A nanobody against a Vibrio fimbrial protein

The starting nanobody has this sequence: QVQLQESGGGLVQAGGSLRLSCTTSGFTDSIDDLSWFRQAPGEEREFVGAILWLGSYTDYADSVKGRFTISRDNAKNTFYLQMNSLKTEDTAVYYCAARVDDSDPTDFGFSKYYWGQGTQVTVSS

Its target is a fimbrial protein from Vibrio, possibly one domain of it: MIKKLSSFLLMAVFSFSVNAACNKDECVGKGNEVVTSLMVHEGGVYVIPPEGSRNNLDCRLDGHSMTLNHSHPYFKEVYSTILTAMATNNKLMVRIKNGSQGCQVAYARIYY

The two are predicted to dock like this:
Amino acid sequence: MIKKLSSFLLMAVFSFSVNAACNKDECVGKGNEVVTSLMVHEGGVYVIPPEGSRNNLDCRLDGHSMTLNHSHPYFKEVYSTILTAMATNNKLMVRIKNGSQGCQVAYARIYY
Amino acid sequence: QVQLQESGGGLVQAGGSLRLSCTTSGFTDSIDDLSWFRQAPGEEREFVGAILWLGSYTDYADSVKGRFTISRDNAKNTFYLQMNSLKTEDTAVYYCAARVDDSDPTDFGFSKYYWGQGTQVTVSS
Repeated sequence: MIKKLSSFLLMAVFSFSVNAACNKDECVGKGNEVVTSLMVHEGGVYVIPPEGSRNNLDCRLDGHSMTLNHSHPYFKEVYSTILTAMATNNKLMVRIKNGSQGCQVAYARIYY
Repeated sequence: QVQLQESGGGLVQAGGSLRLSCTTSGFTDSIDDLSWFRQAPGEEREFVGAILWLGSYTDYADSVKGRFTISRDNAKNTFYLQMNSLKTEDTAVYYCAARVDDSDPTDFGFSKYYWGQGTQVTVSS
């Protein structure tokens, strides 16, 4: 009886795990899971996607990072969207520019 | 659900131009972008470019940047791919696709593409 209850608890814990993931075009998940690390530098922002699937992206990561460059015409708006999703931990989707060097961020969407 | 129909494909000489159309219909609330893809015989489907559904921001594959332009006619729910300076390497079936996201904030599945049937573009030397 006690062993069966312990087994159910373990299964319930594993059943509730949710992880962010990337495919060819995007990374999606909770904001603090889609962005595992974020580094601000002179040229823009490195946005580091989940390790387990980041190499599925149809672009060339800069090291391990997607890049959001100051040259992006909507740099501030995209950066603010990403930061908001990380702070609220709402669902975030980040789309990359397919084929780009540095896996340049195309746009991002936050969900409520 | 969204439905897509391409038109405007055909035969064109290298260096020429061609304009493809993509007409959208159906439910569009969850569309993130409209995209063009292409597939040459024996190859995987390749991204060409995209335009945001609610705006005019565009993105292009490096192989077509500067030659291809995506535009939109809001009044007709129609998107265009203007292809200039065409090369034989551009020969492919071209697909219009809508990238659709579930607005449910608790559904972390990937966006789904809804595809048109494709239109053949053939660039002769």

The nanobody sits against the target's strands and neighbouring loops. Its CDR3 supplies the broadest contact, with F108 and F110 lying around target V28. In CDR1, D32 and D33 form salt bridges with target R109 and R95, while Y57 in CDR2 rests on the target's H72–Y74 loop. Numbering is sequential along each chain and follows no antibody scheme. All structures and outcomes here are computed, so they are plausible estimates rather than measurements.

Q: Binder R99 pairs with target E26, hydrogen-bonds to Y107 and lies against the like-charged R95. What does R99K do?

A: Predicted affinity increases, and this mutant becomes the parent sequence, the baseline for comparison. Lysine keeps the salt bridge but loses the hydrogen bond, while binder S103 gains one to target R109. Its smaller charged group may be easier to accommodate beside target R95.

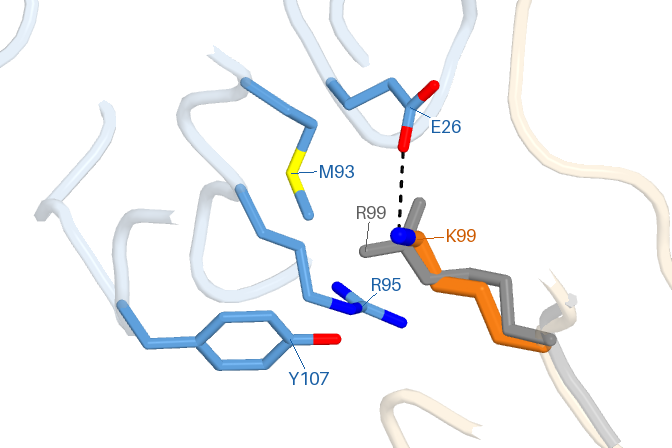
R99K near target E26, R95 and Y107, with the old side chain gray, the new one orange and target residues blue. Dashes in these pictures mark polar contacts in a single prediction; the text goes by what most predictions agree on, which may be fewer bonds.

Q: Binder D101 touches and hydrogen-bonds to target Y111. How does D101P fare?

A: It is inferior by the score and is dropped. Proline meets target R109 and Y111, but its side chain cannot hydrogen-bond, and binder S103 also loses its bond to R109. The packing apparently fails to repay these losses here.

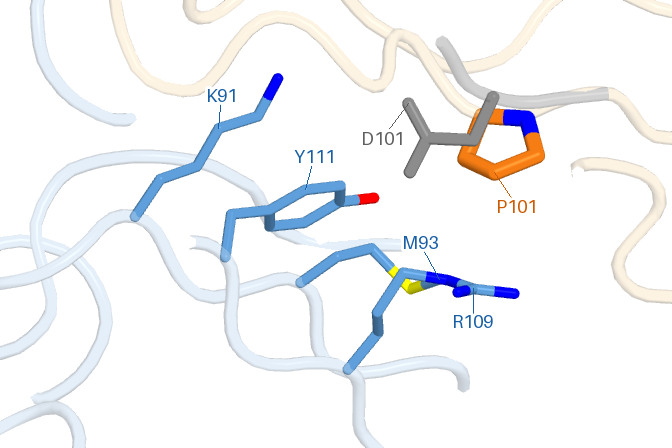
D101P beside target R109 and Y111.

Q: Binder F110 covers target A21, C22, N23, E26 and V28. Nearby, S111 bonds to target E26, and Y113 to target D25 and R95. What follows from F110K, S111Y and Y113Q together?

A: The modelled interaction gets far weaker, and the parent sequence stays. No reliable pose emerges. Losing the phenyl ring is a plausible cause, but this mutant cannot separate the three substitutions.

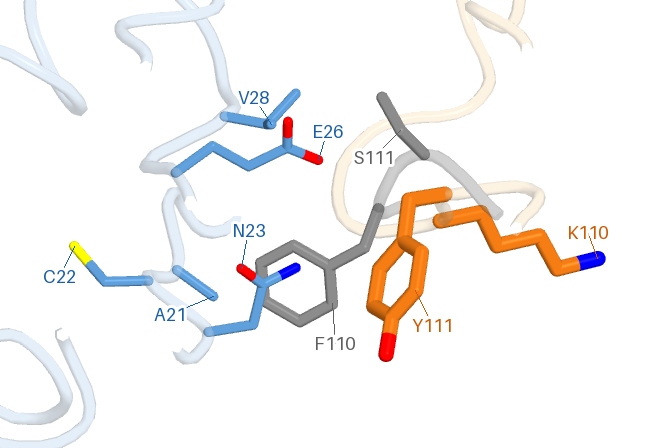
F110K and S111Y near target A21, E26 and V28.

Q: What about Y113H, replacing the tyrosine bonded to target D25 and R95?

A: Predicted affinity is about unchanged, and tyrosine stays. Histidine keeps only the bond to target D25, suggesting that the other is dispensable here.

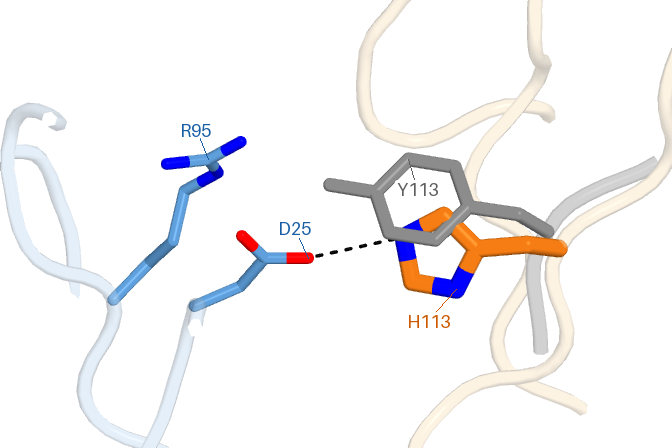
Y113H beside target D25 and R95.

Q: Binder D107 makes a backbone hydrogen bond with target K91, F108 touches target G29, K30 and K91, and F110 covers its patch. How do D107E, F108D and F110N fare?

A: They are predicted to destabilize the complex greatly and are discarded. The nanobody cannot be placed with confidence. Trading two aromatic rings for small polar groups probably removes much of the buried surface.

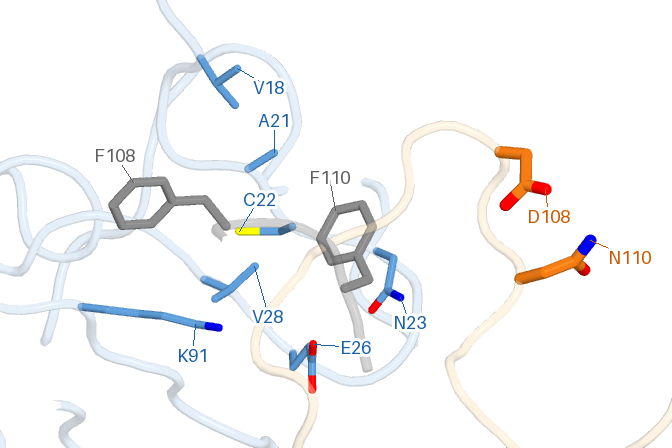
F110N and F108D, laid onto the parent's pose, near target A21, V28 and K91.

Q: What does F110R alone do, where the ring lies between target A21 and V28?

A: Predicted affinity decreases sharply, so phenylalanine stays. Again there is no dependable pose, this time from a single substitution. The patch seems to need a hydrophobic cover that a flexible, charged side chain cannot supply.

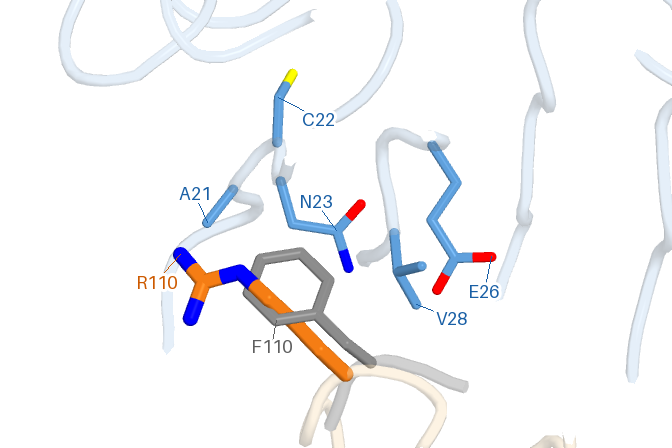
F110R near target A21, C22, N23, E26 and V28.

Q: Binder D33 bonds to target R95 and Y107, K99 to target E26, and D101 to target Y111. What happens with D33E, K99R and D101P?

A: The mutant is about level by the score and is not adopted. E33 keeps both bonds, R99 adds a salt bridge to target D25, and P101 touches target R109. Binder D102 now pairs with target K91. These gains may offset the costs that R99 and P101 carry separately.

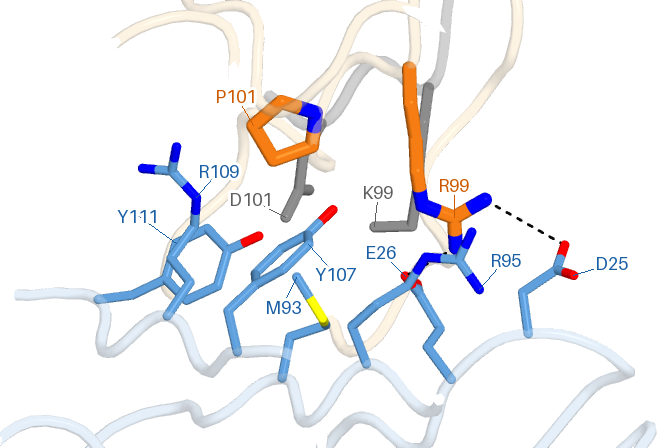
K99R and D101P near target D25, E26, R95 and R109.

Q: Binder D59, in CDR2, touches only target K97. What is the effect of D59Y?

A: The modelled interaction gets stronger, and Y59 joins the parent sequence. Tyrosine lies against target K97, A106 and Y107 and hydrogen-bonds to R95, while binder Y57 gains a bond to target H72. The ring likely fills space that aspartate leaves open.

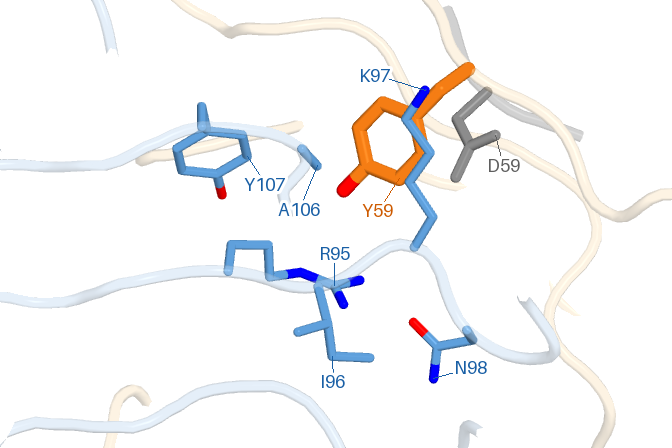
D59Y among target R95, K97, A106 and Y107.

Q: Binder G109 only grazes target V28. What does G109F do?

A: Predicted affinity holds about steady, and glycine stays. Phenylalanine scarcely reaches the target either, so its bulk presumably has nothing to contribute.

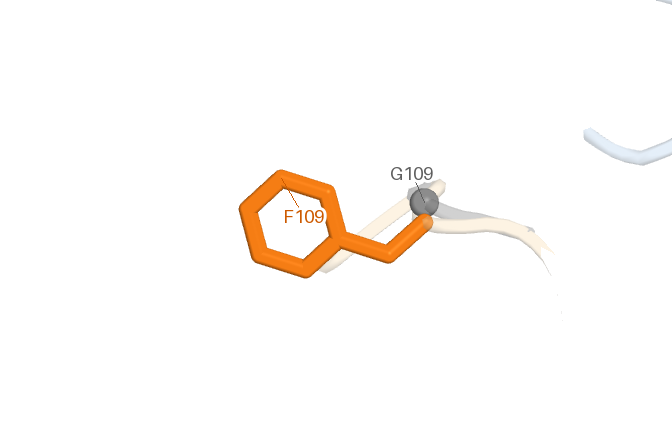
G109F, with no target residue close enough to draw.

Q: Binder Y57 rests on target H72, P73 and Y74 and hydrogen-bonds to H72 and K97. How does Y57R compare?

A: It is far inferior by the score and is rejected. Arginine touches and bonds to target Y74 alone. It probably cannot match the ring's broad fit, and its charge may be unwelcome near target K97.

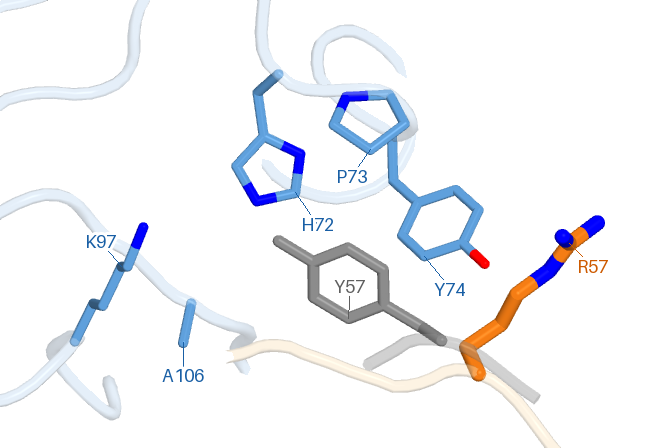
Y57R beside target H72, P73, Y74 and K97.

Q: Binder P105 lies against target Y111 and Y112. What comes of P105Y?

A: Predicted affinity decreases, and proline stays. Tyrosine retains contact only with target Y112, perhaps because it is too large to settle against both rings.

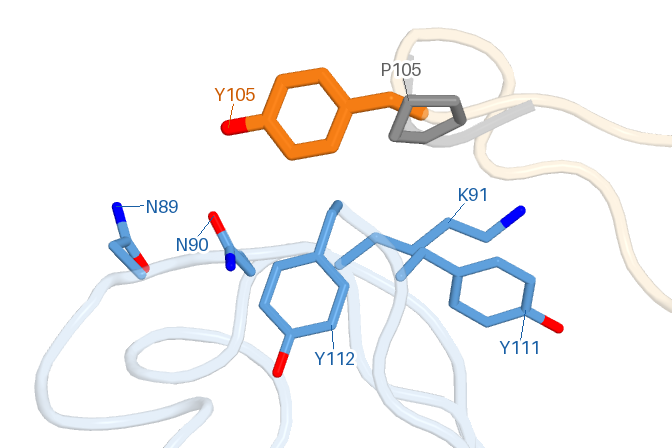
P105Y near target K91, Y111 and Y112.

Q: Binder D33 bonds to target R95 and Y107, Y59 contacts target R95, K97, A106 and Y107, and D104 has a backbone bond with target K91. What do D33E, Y59D and D104S do?

A: The modelled interaction gets much weaker, and none is kept. E33 and S104 preserve those bonds, but D59 touches only target K97, and binder positions 32 and 33 stop packing against target Y107. Thinner packing is a likely cause, though no single substitution can be blamed.

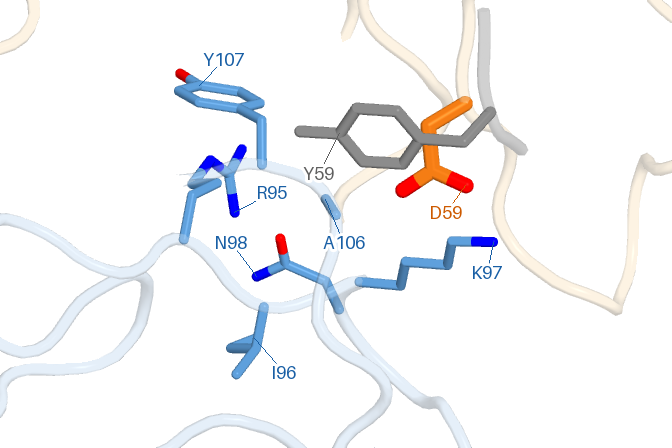
Y59D among target R95, K97, A106 and Y107.

Q: Returning to the proline against target Y111 and Y112, how does P105A fare?

A: It roughly ties by the score, leaving the parent sequence as it is. Alanine touches both rings, which suggests that compact size matters more here than proline's rigidity.

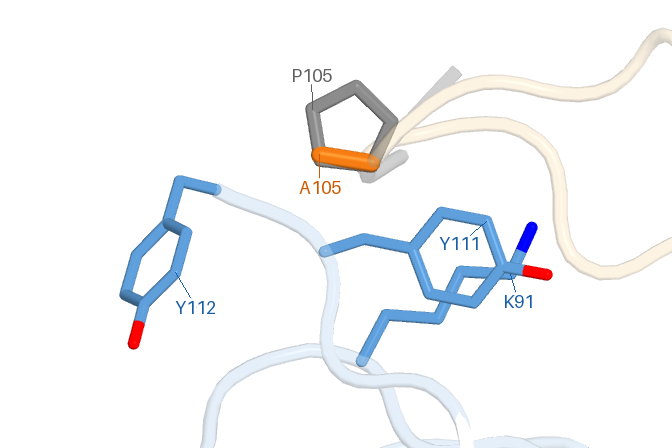
P105A near target K91, Y111 and Y112.

Q: Binder D33, K99 and D101 form salt bridges with target R95, E26 and R109, respectively. What happens with D33Y, K99Y and D101I?

A: Predicted affinity decreases steeply, and the mutant is set aside. With no trustworthy pose, contacts cannot explain the result, although removing three charge pairs at once may be too costly.

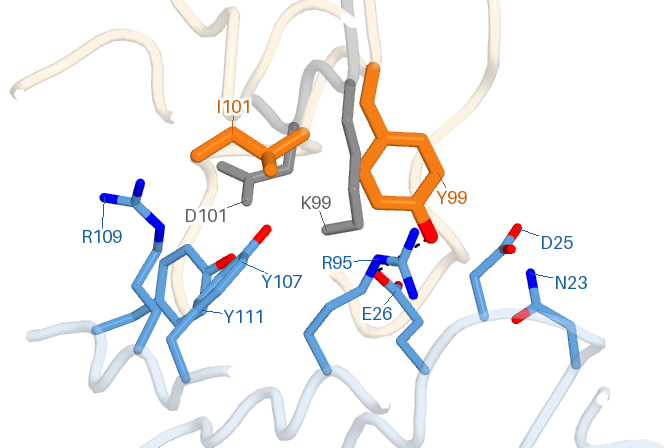
K99Y and D101I near target E26, R95, R109 and Y111.

Q: K99 and D101 hold those same bridges, and D104 has its backbone bond with target K91. What about K99Y, D101P and D104S?

A: The combination is predicted to stabilize the complex and becomes the parent sequence. Y99 lies against target D25 and R95 and hydrogen-bonds to E26, P101 touches target R109, and S104 keeps the backbone bond. Binder D102 gains a salt bridge to target K91, and F108 reaches target A20 and A21. Removing a positive charge beside target R95 may help, but the credit belongs to the set.

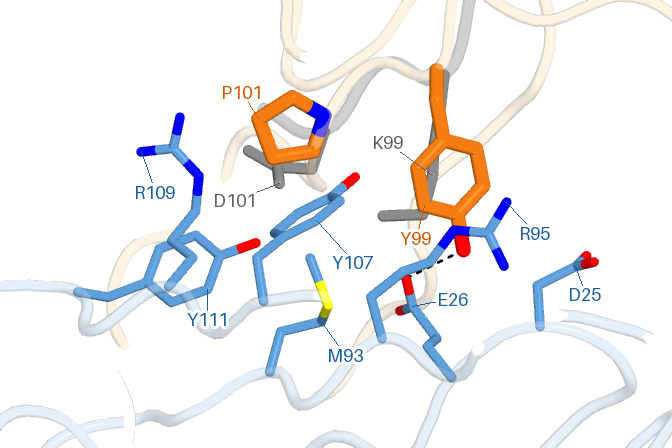
K99Y and D101P near target D25, E26, R95 and R109.

Q: Binder Y59 now rests on target K97 and A106. What does Y59D do alone?

A: The modelled interaction gets weaker, so tyrosine stays. Aspartate misses target A106, and binder Y57 loses its bond to target H72. The ring may both fill space and steady its neighbour.

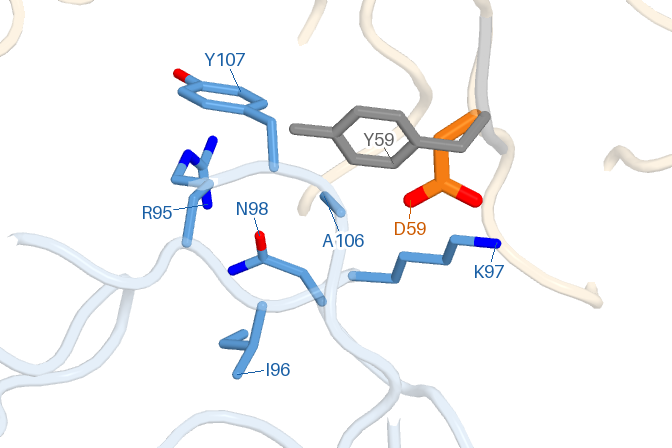
Y59D beside target K97 and A106.

The best design overall carries D59Y, R99Y, D101P and D104S. It is far superior to the start by the score, and its interface is predicted with confidence.

Its sequence is: QVQLQESGGGLVQAGGSLRLSCTTSGFTDSIDDLSWFRQAPGEEREFVGAILWLGSYTYYADSVKGRFTISRDNAKNTFYLQMNSLKTEDTAVYYCAAYVPDSSPTDFGFSKYYWGQGTQVTVSS

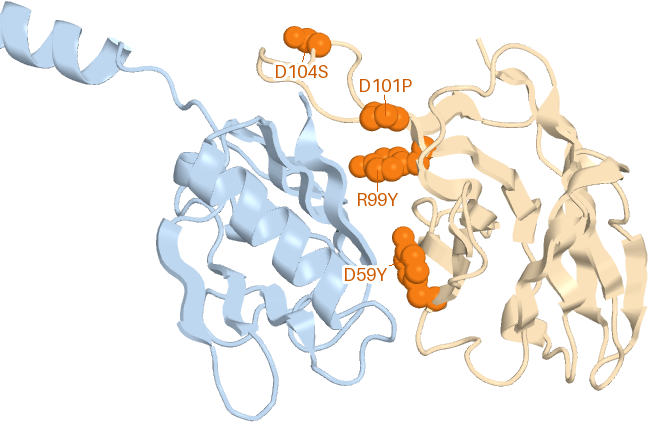
The whole final complex, with the target pale blue, the binder pale orange and side chains that differ from the start as orange spheres.

The predictions favor aromatic binder residues on three patches: F110 over target A21–N23 and V28, Y57 on the target's H72–Y74 loop, and Y59 against target K97 and A106. Around them, acidic D32, D33 and D102 pair with target R109, R95 and K91. At binder position 99, lysine is preferred to arginine, and tyrosine does well in company with P101 and S104. Position 105 suits a compact residue, 113 tolerates histidine, and bulk at 109 adds nothing evident.

The predictions argue against charged or polar replacements for F110, arginine at 57, aspartate at 59, tyrosine at 105, proline at 101 on its own, and removing the charges at 33, 99 and 101 together.